# Shaping a minibinder against a bacterial nitroreductase domain-containing protein

The surface covered by this binder, on a bacterial nitroreductase domain-containing protein, had three parts: a strand carrying a tryptophan, a loop rich in acidic residues, and a helix with both hydrophobic and charged side chains. A 79-residue minibinder lay across it, mainly through its first helix. All structures here were modelled rather than measured, so every effect on binding should be read as a prediction.

Target sequence: MADTETRADLRLTVHQFRRSNRRRVFPPVLHVGALTGPAVHWPLEDDSPAPDAGLRAEIASALLSRALLDHDRPAWWLTRVGVPEPHDLDLAWAPVLDRVSAEAGIEPRCIVVVTKAGWFEPLGDDRATWTRLRVRGTV

Starting binder: MSAELLRLYIRILLKFHFLAEEVGANFPEGSEPYRKVFAAYREFKARSKRYSEAELREAMARVERMRAEVRRLIREQRA

Structure prediction before any mutation:
């Protein structure tokens, strides 16, 4: 379960994602770092062949190693199109992110999927969605 | 592409990704190091995944030479 501070940051992450991704179709991106700050970004290409679990682990390990230079306890999040319900892509990546973090001795702040509708934990039950997400300047 | 060639391709892609980040952090947009790295990265991504092993080995050697040059230039800035 995400704590209060993490949930507040995730609300801002979703808001920032909505603002920066006005298009209806965009590639999924894997992120590791600070939810509302600097992060490493890796586009998840929809090209064939798809990486297997071993190669996904190699990618995740490289991304995590880079993020750990700047962050003690990074978050993982995956931005994508679609509904805030588990997709095959989420289930392919989330267990790998969890395992790689554990092997590195790191408990990430969260492992979540972020859509324009909100965020959810693919390996847990925590989530938050909004029909409208307003911040200062909505006038 | 075979699994082994895909693994080599992804390793090169990761090296380019982090090199582009490093050059972007240390050199102005439009500088020669910046332009060379980003052009090479774009070229590598734009190519079909139908690479020979020889082509991938060449690409690996190229990114390593570029990384070494970028790091040399960073050291010179600090001197």
């Amino acid at each position: 379960m995400a704590d209060t501070e993490t949930r507040a940051d995730l609300r801002l992450t979703v808001h920032q994602f909505r603002r920066s991704n006005r298009r209806r179709v965009f590639p999924p991106v894997l992120h590791v770092g600070a939810l509302t700050g600097p992060a490493v970004h890796w586009p998840l290409e929809d090209d064939s062949p798809a990486p297997d679990a071993g190669l996904r682990a190699e990618i995740a390990s490289a991304l995590l190693s880079r993020a750990l230079l700047d962050h003690d306890r990074p978050a993982w999040w995956l931005t994508r199109v679609g509904v805030p319900e588990p997709h095959d892509l989420d289930l392919a990546w989330a267990p790998v992110l969890d395992r790689v973090s554990a092997e590195a001795g790191i408990e990430p702040r969260c492992i979540v999927v972020v859509t324009k509708a909100g965020w959810f934990e693919p390996l847990g039950d925590d989530r938050a969605t909004w029909t409208r997400l307003r911040v200062r300047g909505t006038v | 592409m075979s699994a082994e060639l895909l693994r080599l391709y992804i390793r090169i892609l990761l090296k380019f990704h982090f090199l582009a980040e490093e050059v972007g952090a240390n050199f102005p947009e439009g500088s020669e190091p910046y332009r060379k790295v980003f052009a090479a990265y774009r070229e590598f991504k734009a190519r079909s995944k139908r690479y020979s092993e020889a082509e991938l080995r060449e690409a690996m050697a190229r990114v390593e030479r570029m990384r070494a040059e970028v790091r040399r230039l960073i050291r010179e800035q600090r001197a």

At the start, binder L6, I10, L13, L14 and F18 formed a hydrophobic stripe over target P49, L55, I59, W42, A62 and L63. Binder R7 and R11 paired with target E58, binder E21 paired with target R66, and binder H17 hydrogen-bonded to the target strand. Each design was made from the baseline, the best binder up to that point, and its mutations were carried forward only if the prediction improved.

## The first turns of the binder helix

Design 1 changed A to R at position 3, A to V at position 20 and A to R at position 79. None of these alanines, two in the first helix and one at the C terminus, had a lasting contact with the target. The result was predicted to bind far more tightly and became the baseline. R3 formed a salt bridge with target D52 and lay against target L55, while V20 and R79 stayed out of contact. Arginine's charged tip and long aliphatic stem plausibly suited that spot, though the mutation was not tested alone.

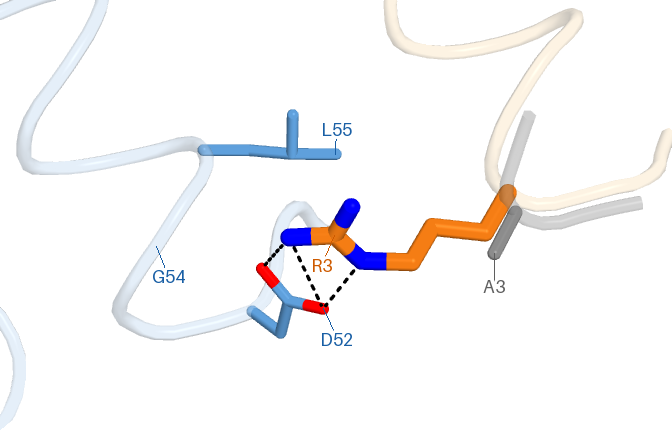
A to R at position 3, with the old side chain in gray, the new one in orange, and target D52, G54 and L55 in blue. Here and below, any dashes link polar atoms that lie close in one sampled model; some don't hold up in repeat predictions, and the text doesn't count them.

Design 2 combined L to R at position 6, I to V at position 12 and, in the second helix, R to S at position 47. Only L6 had touched the target, at L55. The predicted effect was strongly negative. R6 hydrogen-bonded to the backbone of target P49 instead, binder R3 left target L55, and binder K49 left target S48. The hydrogen bond probably did not repay the lost hydrophobic cover.

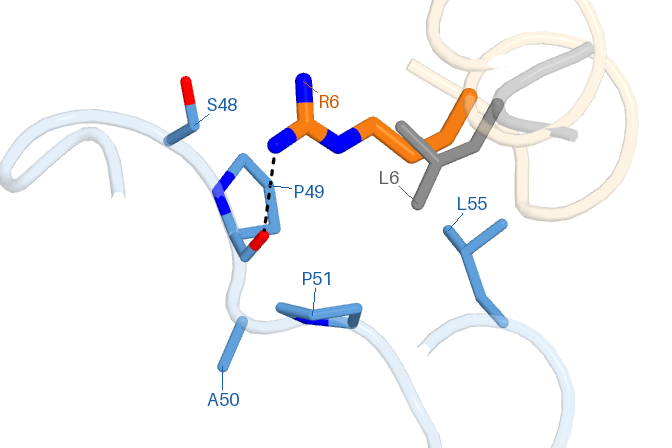
L to R at position 6, beside target P49, P51 and L55.

In design 3, the mutations were L to N at position 6 and R to P at position 11. L6 had rested on target L55, and R11 had only grazed target E58 in this baseline. By the model, binding became much less likely. N6 lay against target P49 and bonded to its backbone, while P11 scarcely reached target E58. Binder R7 switched its salt bridge from target E58 to D52, and R3 came off target L55. Both the uncovering of L55 and a proline within the helix could have contributed.

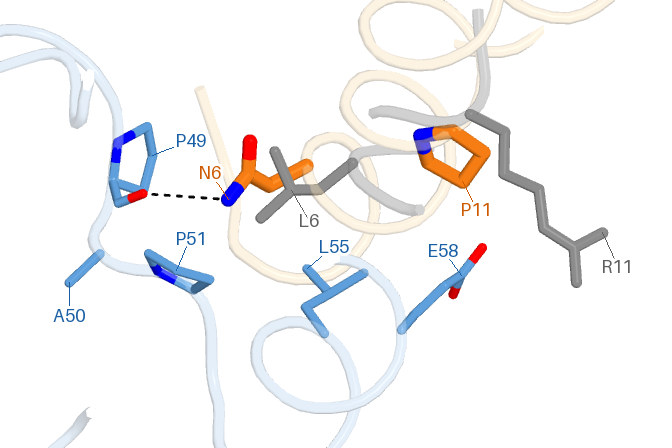
L to N at position 6 and R to P at position 11, with target P49, L55 and E58.

## Along the hydrophobic stripe

Design 4 introduced L to P at position 14 and F to L at position 18. L14 had sat among target W42, I59 and A62, and F18 against target A62, L63 and R66. This was a far poorer predicted binder, and the model could not place it reliably. Proline lacks the backbone amide hydrogen that a helix uses, so distortion was a likely cause, perhaps compounded by the loss of the aromatic ring.

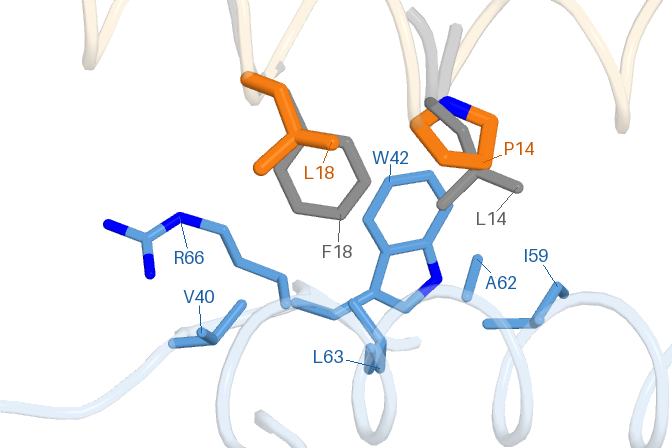
L to P at position 14 and F to L at position 18, laid onto the earlier pose, with target W42, I59, A62, L63 and R66.

Design 5 paired L to V at position 6 with E to L at position 21. The old residues had covered target L55 and formed a salt bridge with target R66, respectively. Binding was predicted to be much weaker. V6 touched target P49 in place of L55, binder R3 also lost L55, and L21 found no steady partner. Valine seemed too short for its site, and leucine had no charge to offer the target arginine.

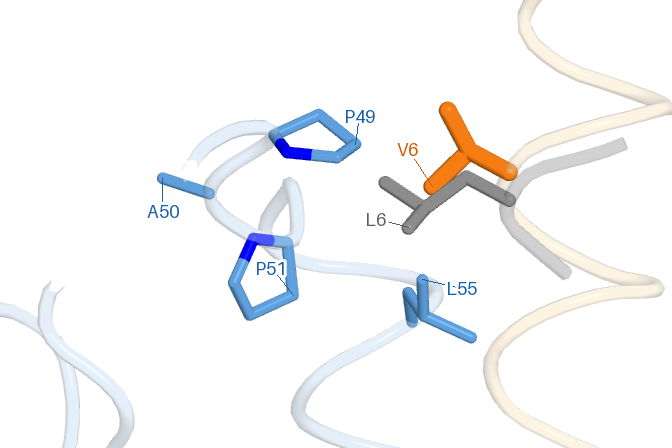
L to V at position 6, near target P49, P51 and L55.

Design 6 carried L to F at position 14 and H to D at position 17. L14 had contacted target W42, I59 and A62, while H17 had leaned on W42 and bonded to the backbone of target H41. The model judged this design far less likely to bind and found no dependable arrangement for the complex. Phenylalanine may have crowded the site, and aspartate may have been a poor substitute for a ring beside tryptophan.

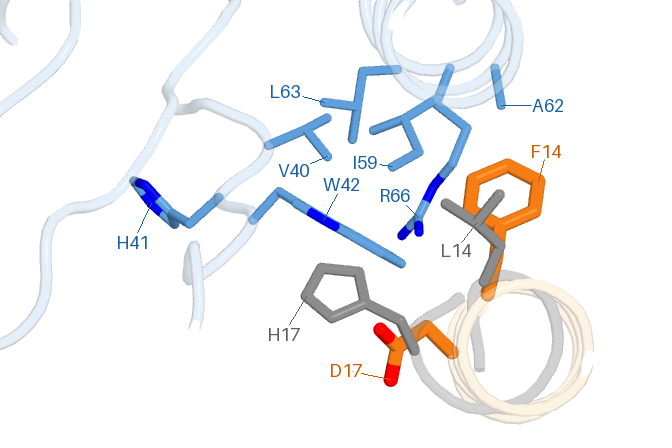
L to F at position 14 and H to D at position 17, with target H41, W42, I59 and A62.

Design 7 changed R to M at position 7 and L to K at position 14. R7 had lain along target L55 and paired with target E58, and L14 had occupied the patch at target W42, I59 and A62. The predicted effect was large and negative. The binder settled in a different pose, with M7 on target W42 and K14 reaching across target L55 and I59 to bond with D46 and S48. Those new polar bonds apparently did not make up for the original fit.

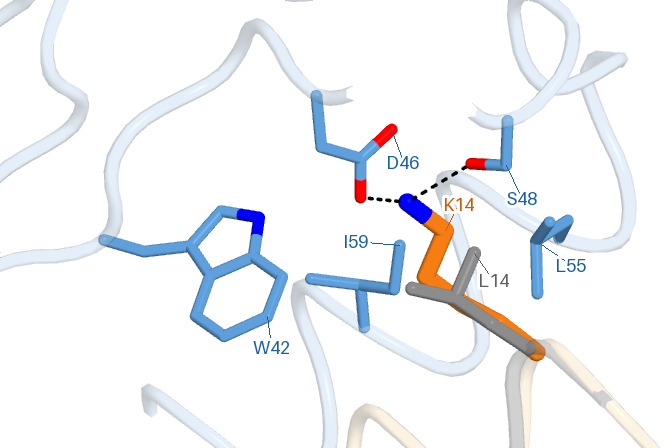
L to K at position 14, with the old binder laid onto the new pose, among target W42, D46, S48, L55 and I59.

## The target's acidic loop

Design 8 brought together Y to R at position 9, in the first helix, and K to R at position 49, in a binder loop. Y9 had made no consistent contact, and K49 had rested against target S48. This was a better predicted binder, and both mutations entered the baseline. R9 formed a salt bridge with target E45, and R49 with target E45 and D47. Arginine's broad guanidinium group can engage more than one carboxylate, which probably suited this loop, although the two contributions could not be separated.

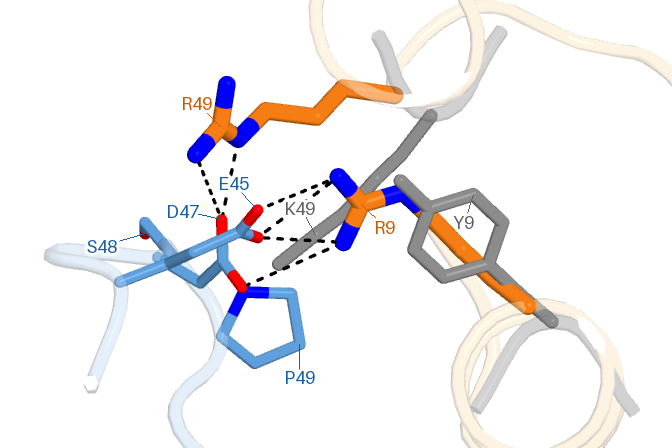
Y to R at position 9 and K to R at position 49, facing target E45, D47 and S48.

Design 9 changed M to E at position 1, I to T at position 10 and R to P at position 49. M1 had brushed target P49, I10 had covered target L55 and I59, and R49 had bridged target E45 and D47. The design was predicted to bind more weakly. T10 kept both neighbours, but E1 and the new proline made no steady contact, and binder R3 slipped off target L55. Lost salt bridges and a hydroxyl in a hydrophobic site were both plausible costs.

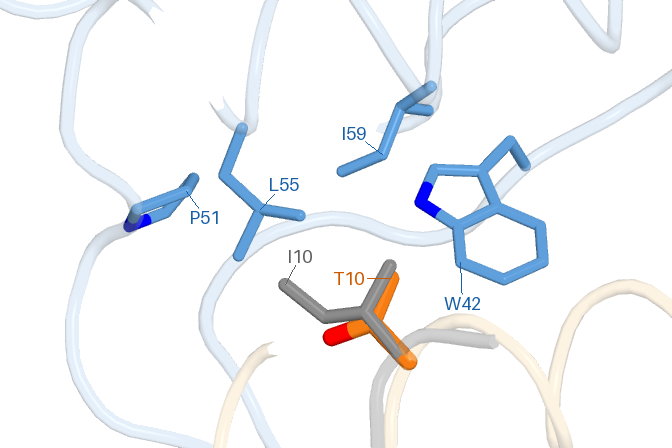
I to T at position 10, with target W42, L55 and I59.

## Across the target's strand and helix

Design 10 combined H to R at position 17 with F to L at position 18. H17 had engaged target H41 and W42, and F18 had spanned target A62, L63 and R66. Predicted binding weakened sharply. R17 preserved the histidine's contacts and added target P43, and binder K45 gained a salt bridge with target E45. However, L18 reached only target R66, binder E21 lost its bridge to that residue, and R3 left target L55. The losses along the target helix seemed to outweigh the gains.

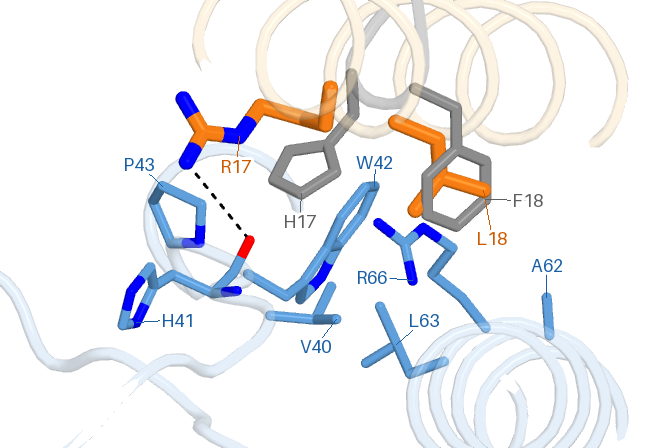
H to R at position 17 and F to L at position 18, with target H41, W42, P43, A62, L63 and R66.

Design 11 had R to M at position 3, R to M at position 7 and R to Y at position 9. These arginines had paired with target D52, E58 and E45, respectively, and the first two had also touched target L55. By the model, the design was much less likely to bind. No trustworthy pose emerged, but removing so much positive charge opposite an acidic surface was a reasonable explanation.

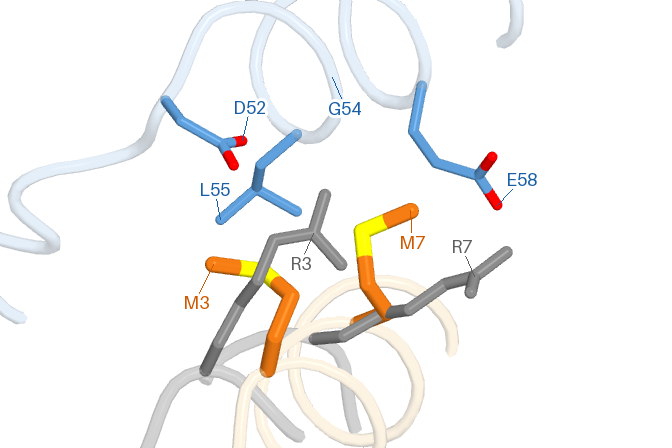
R to M at positions 3 and 7, near target D52, L55 and E58.

Design 12 introduced R to E at position 3, L to F at position 14 and F to Y at position 18. R3 had met target D52 and L55, L14 target W42 and A62, and F18 target A62, L63 and R66. A much poorer predicted binder resulted, and its placement was uncertain. Charge repulsion and added bulk in the hydrophobic stripe were possible causes, with no contacts available to confirm either.

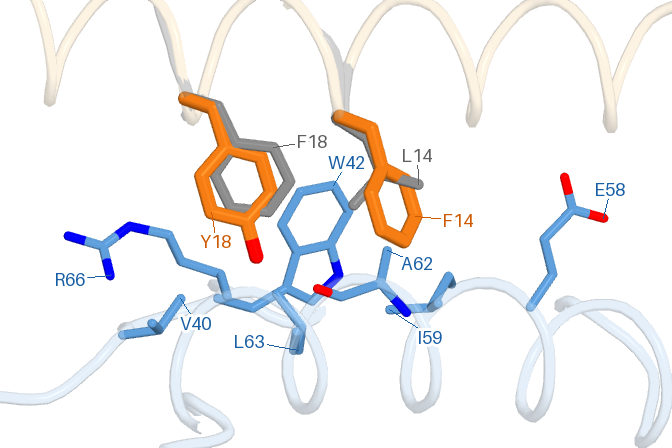
L to F at position 14 and F to Y at position 18, laid onto the earlier pose, with target W42, A62, L63 and R66.

## The charged rim

Design 13 changed M to L at position 1 and R to K at position 7. M1 had skimmed target P49, while R7 had touched target L55 and paired with target E58. The predicted effect was negative. L1 grazed target S48 and P49, and K7 stayed on target L55 but formed no salt bridge. Binder L6, R11 and L14 gained contacts, whereas R3 lost target L55. Lysine kept the charge but perhaps lacked arginine's reach.

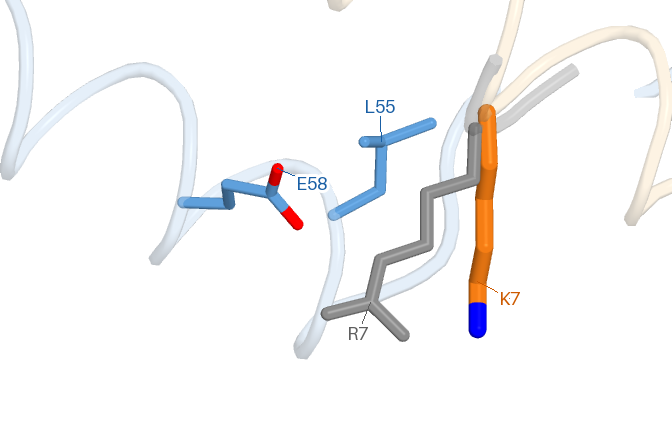
R to K at position 7, beside target L55 and E58.

Design 14 carried R to H at position 3, L to F at position 6 and R to K at position 49. R3 had paired with target D52 and shared target L55 with L6, and R49 had bridged target E45 and D47. It was predicted to bind far more weakly. F6 spread over target P49, P51 and L55, and binder R7 picked up target D52, but H3 hardly reached that aspartate and K49 retained only target D47. The wider hydrophobic contact apparently could not offset the loss of both arginines.

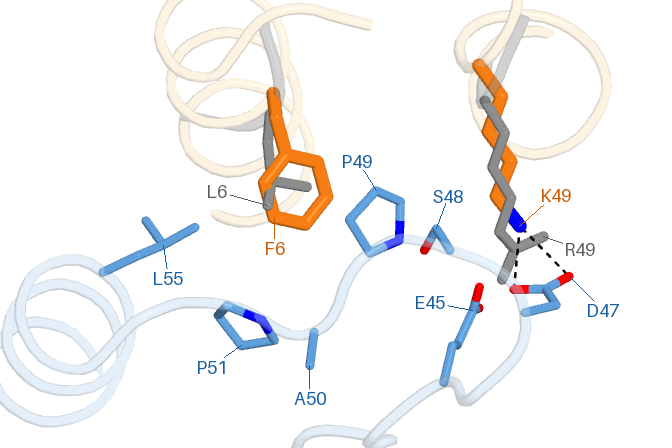
L to F at position 6 and R to K at position 49, with target E45, D47, P49, P51 and L55.

In design 15, R to E at position 3 accompanied E to L at position 21. The old residues had formed salt bridges with target D52 and R66, respectively, and R3 had also touched target L55. Binding was less likely, by the model. E3 put a negative charge near target D52, and L21 made only glancing contact with target R66. Poorer charge matching at both ends of the interface was the likely reason.

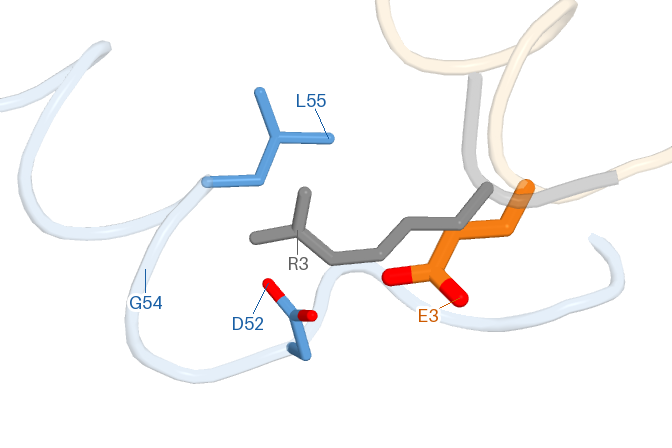
R to E at position 3, near target D52 and L55.

## Around target W42 and R66

Design 16 combined R to K at position 7, L to A at position 13 and L to F at position 14. R7 had engaged target L55 and E58, and both leucines had rested on target W42, with L14 also on target A62. The predicted effect was heavily negative, and the model settled on no reliable complex. Shrinking one neighbour of the tryptophan while enlarging the other may have spoiled the fit.

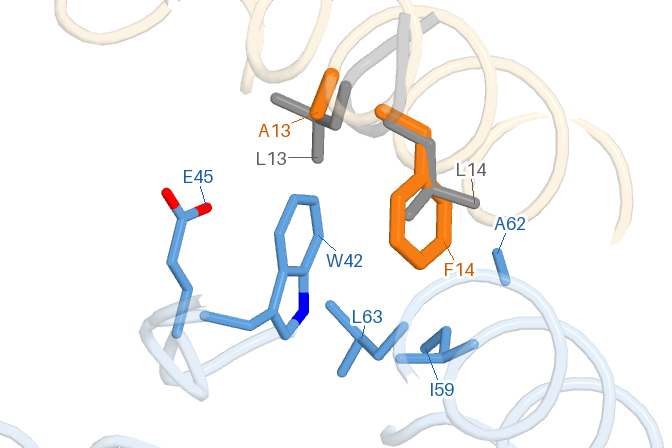
L to A at position 13 and L to F at position 14, with target W42, I59 and A62.

Design 17 changed M to F at position 1, E to D at position 21 and, in the second helix, K to N at position 45. E21 had paired with target R66, while M1 and K45 had lightly touched target P49 and E45, respectively. This was a far poorer predicted binder. Yet D21 kept the salt bridge, and F1 and N45 remained marginal. Binder R3 lost target L55 while L6 and R7 gained contacts on the target loop, so the contacts did not explain the size of the drop.

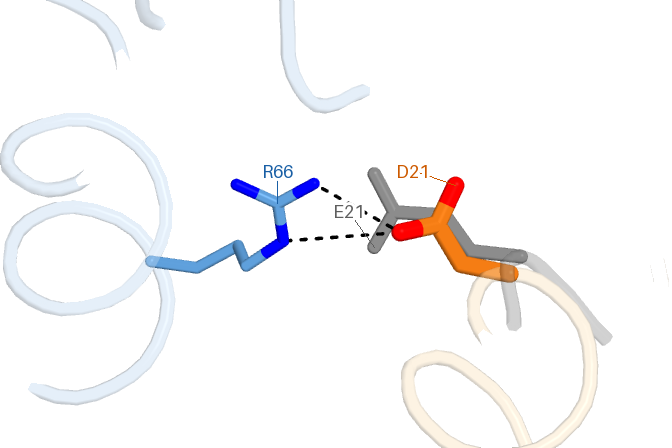
E to D at position 21, opposite target R66.

Design 18 paired R to K at position 11 with L to V at position 14. R11 had formed a salt bridge with target E58, and L14 had touched target W42 and A62. Weaker binding was predicted. K11 only brushed target E58, and V14 held target W42 but not A62. Both replacements preserved the chemistry, which suggested that length mattered too.

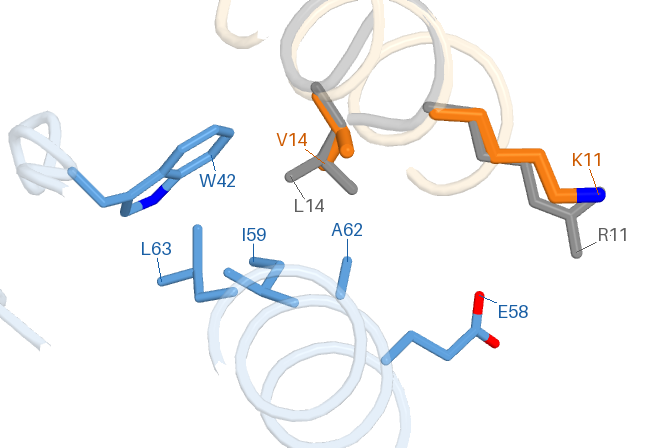
R to K at position 11 and L to V at position 14, with target W42, E58 and A62.

## The interface as a whole

Design 8 was the best overall and was predicted to bind far more tightly than the starting binder. It carried R3, V20 and R79 from design 1, together with its own R9 and R49.

Final binder: MSRELLRLRIRILLKFHFLVEEVGANFPEGSEPYRKVFAAYREFKARSRRYSEAELREAMARVERMRAEVRRLIREQRR

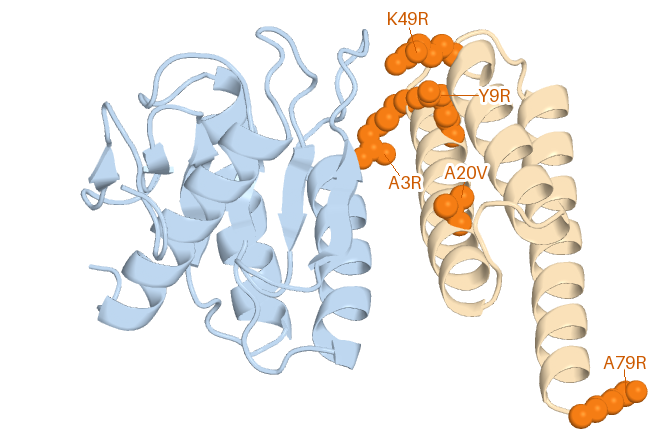
The final complex, with the target in pale blue, the binder in pale orange, and side chains that differ from the start as orange spheres.

The predictions favored an unbroken helix with a closely fitted hydrophobic stripe: L6 and I10 over target L55, with I10 also on I59, L13 and L14 against target W42, and F18 across target A62, L63 and R66. Binder H17 added a hydrogen bond to the backbone of target H41. Around this core they favored long, complementary charges: R3 for target D52, R7 and R11 for target E58, R9 for target E45, R49 for target E45 and D47, and E21 for target R66.

Because mutations always came in groups, preferences at single positions remained inferences. Taken together, the predictions argued against proline in the binding helix, an acid facing target D52, shorter or neutral replacements for the charged residues of the rim, and changes in size or polarity along the stripe, especially at binder positions 6, 14 and 18.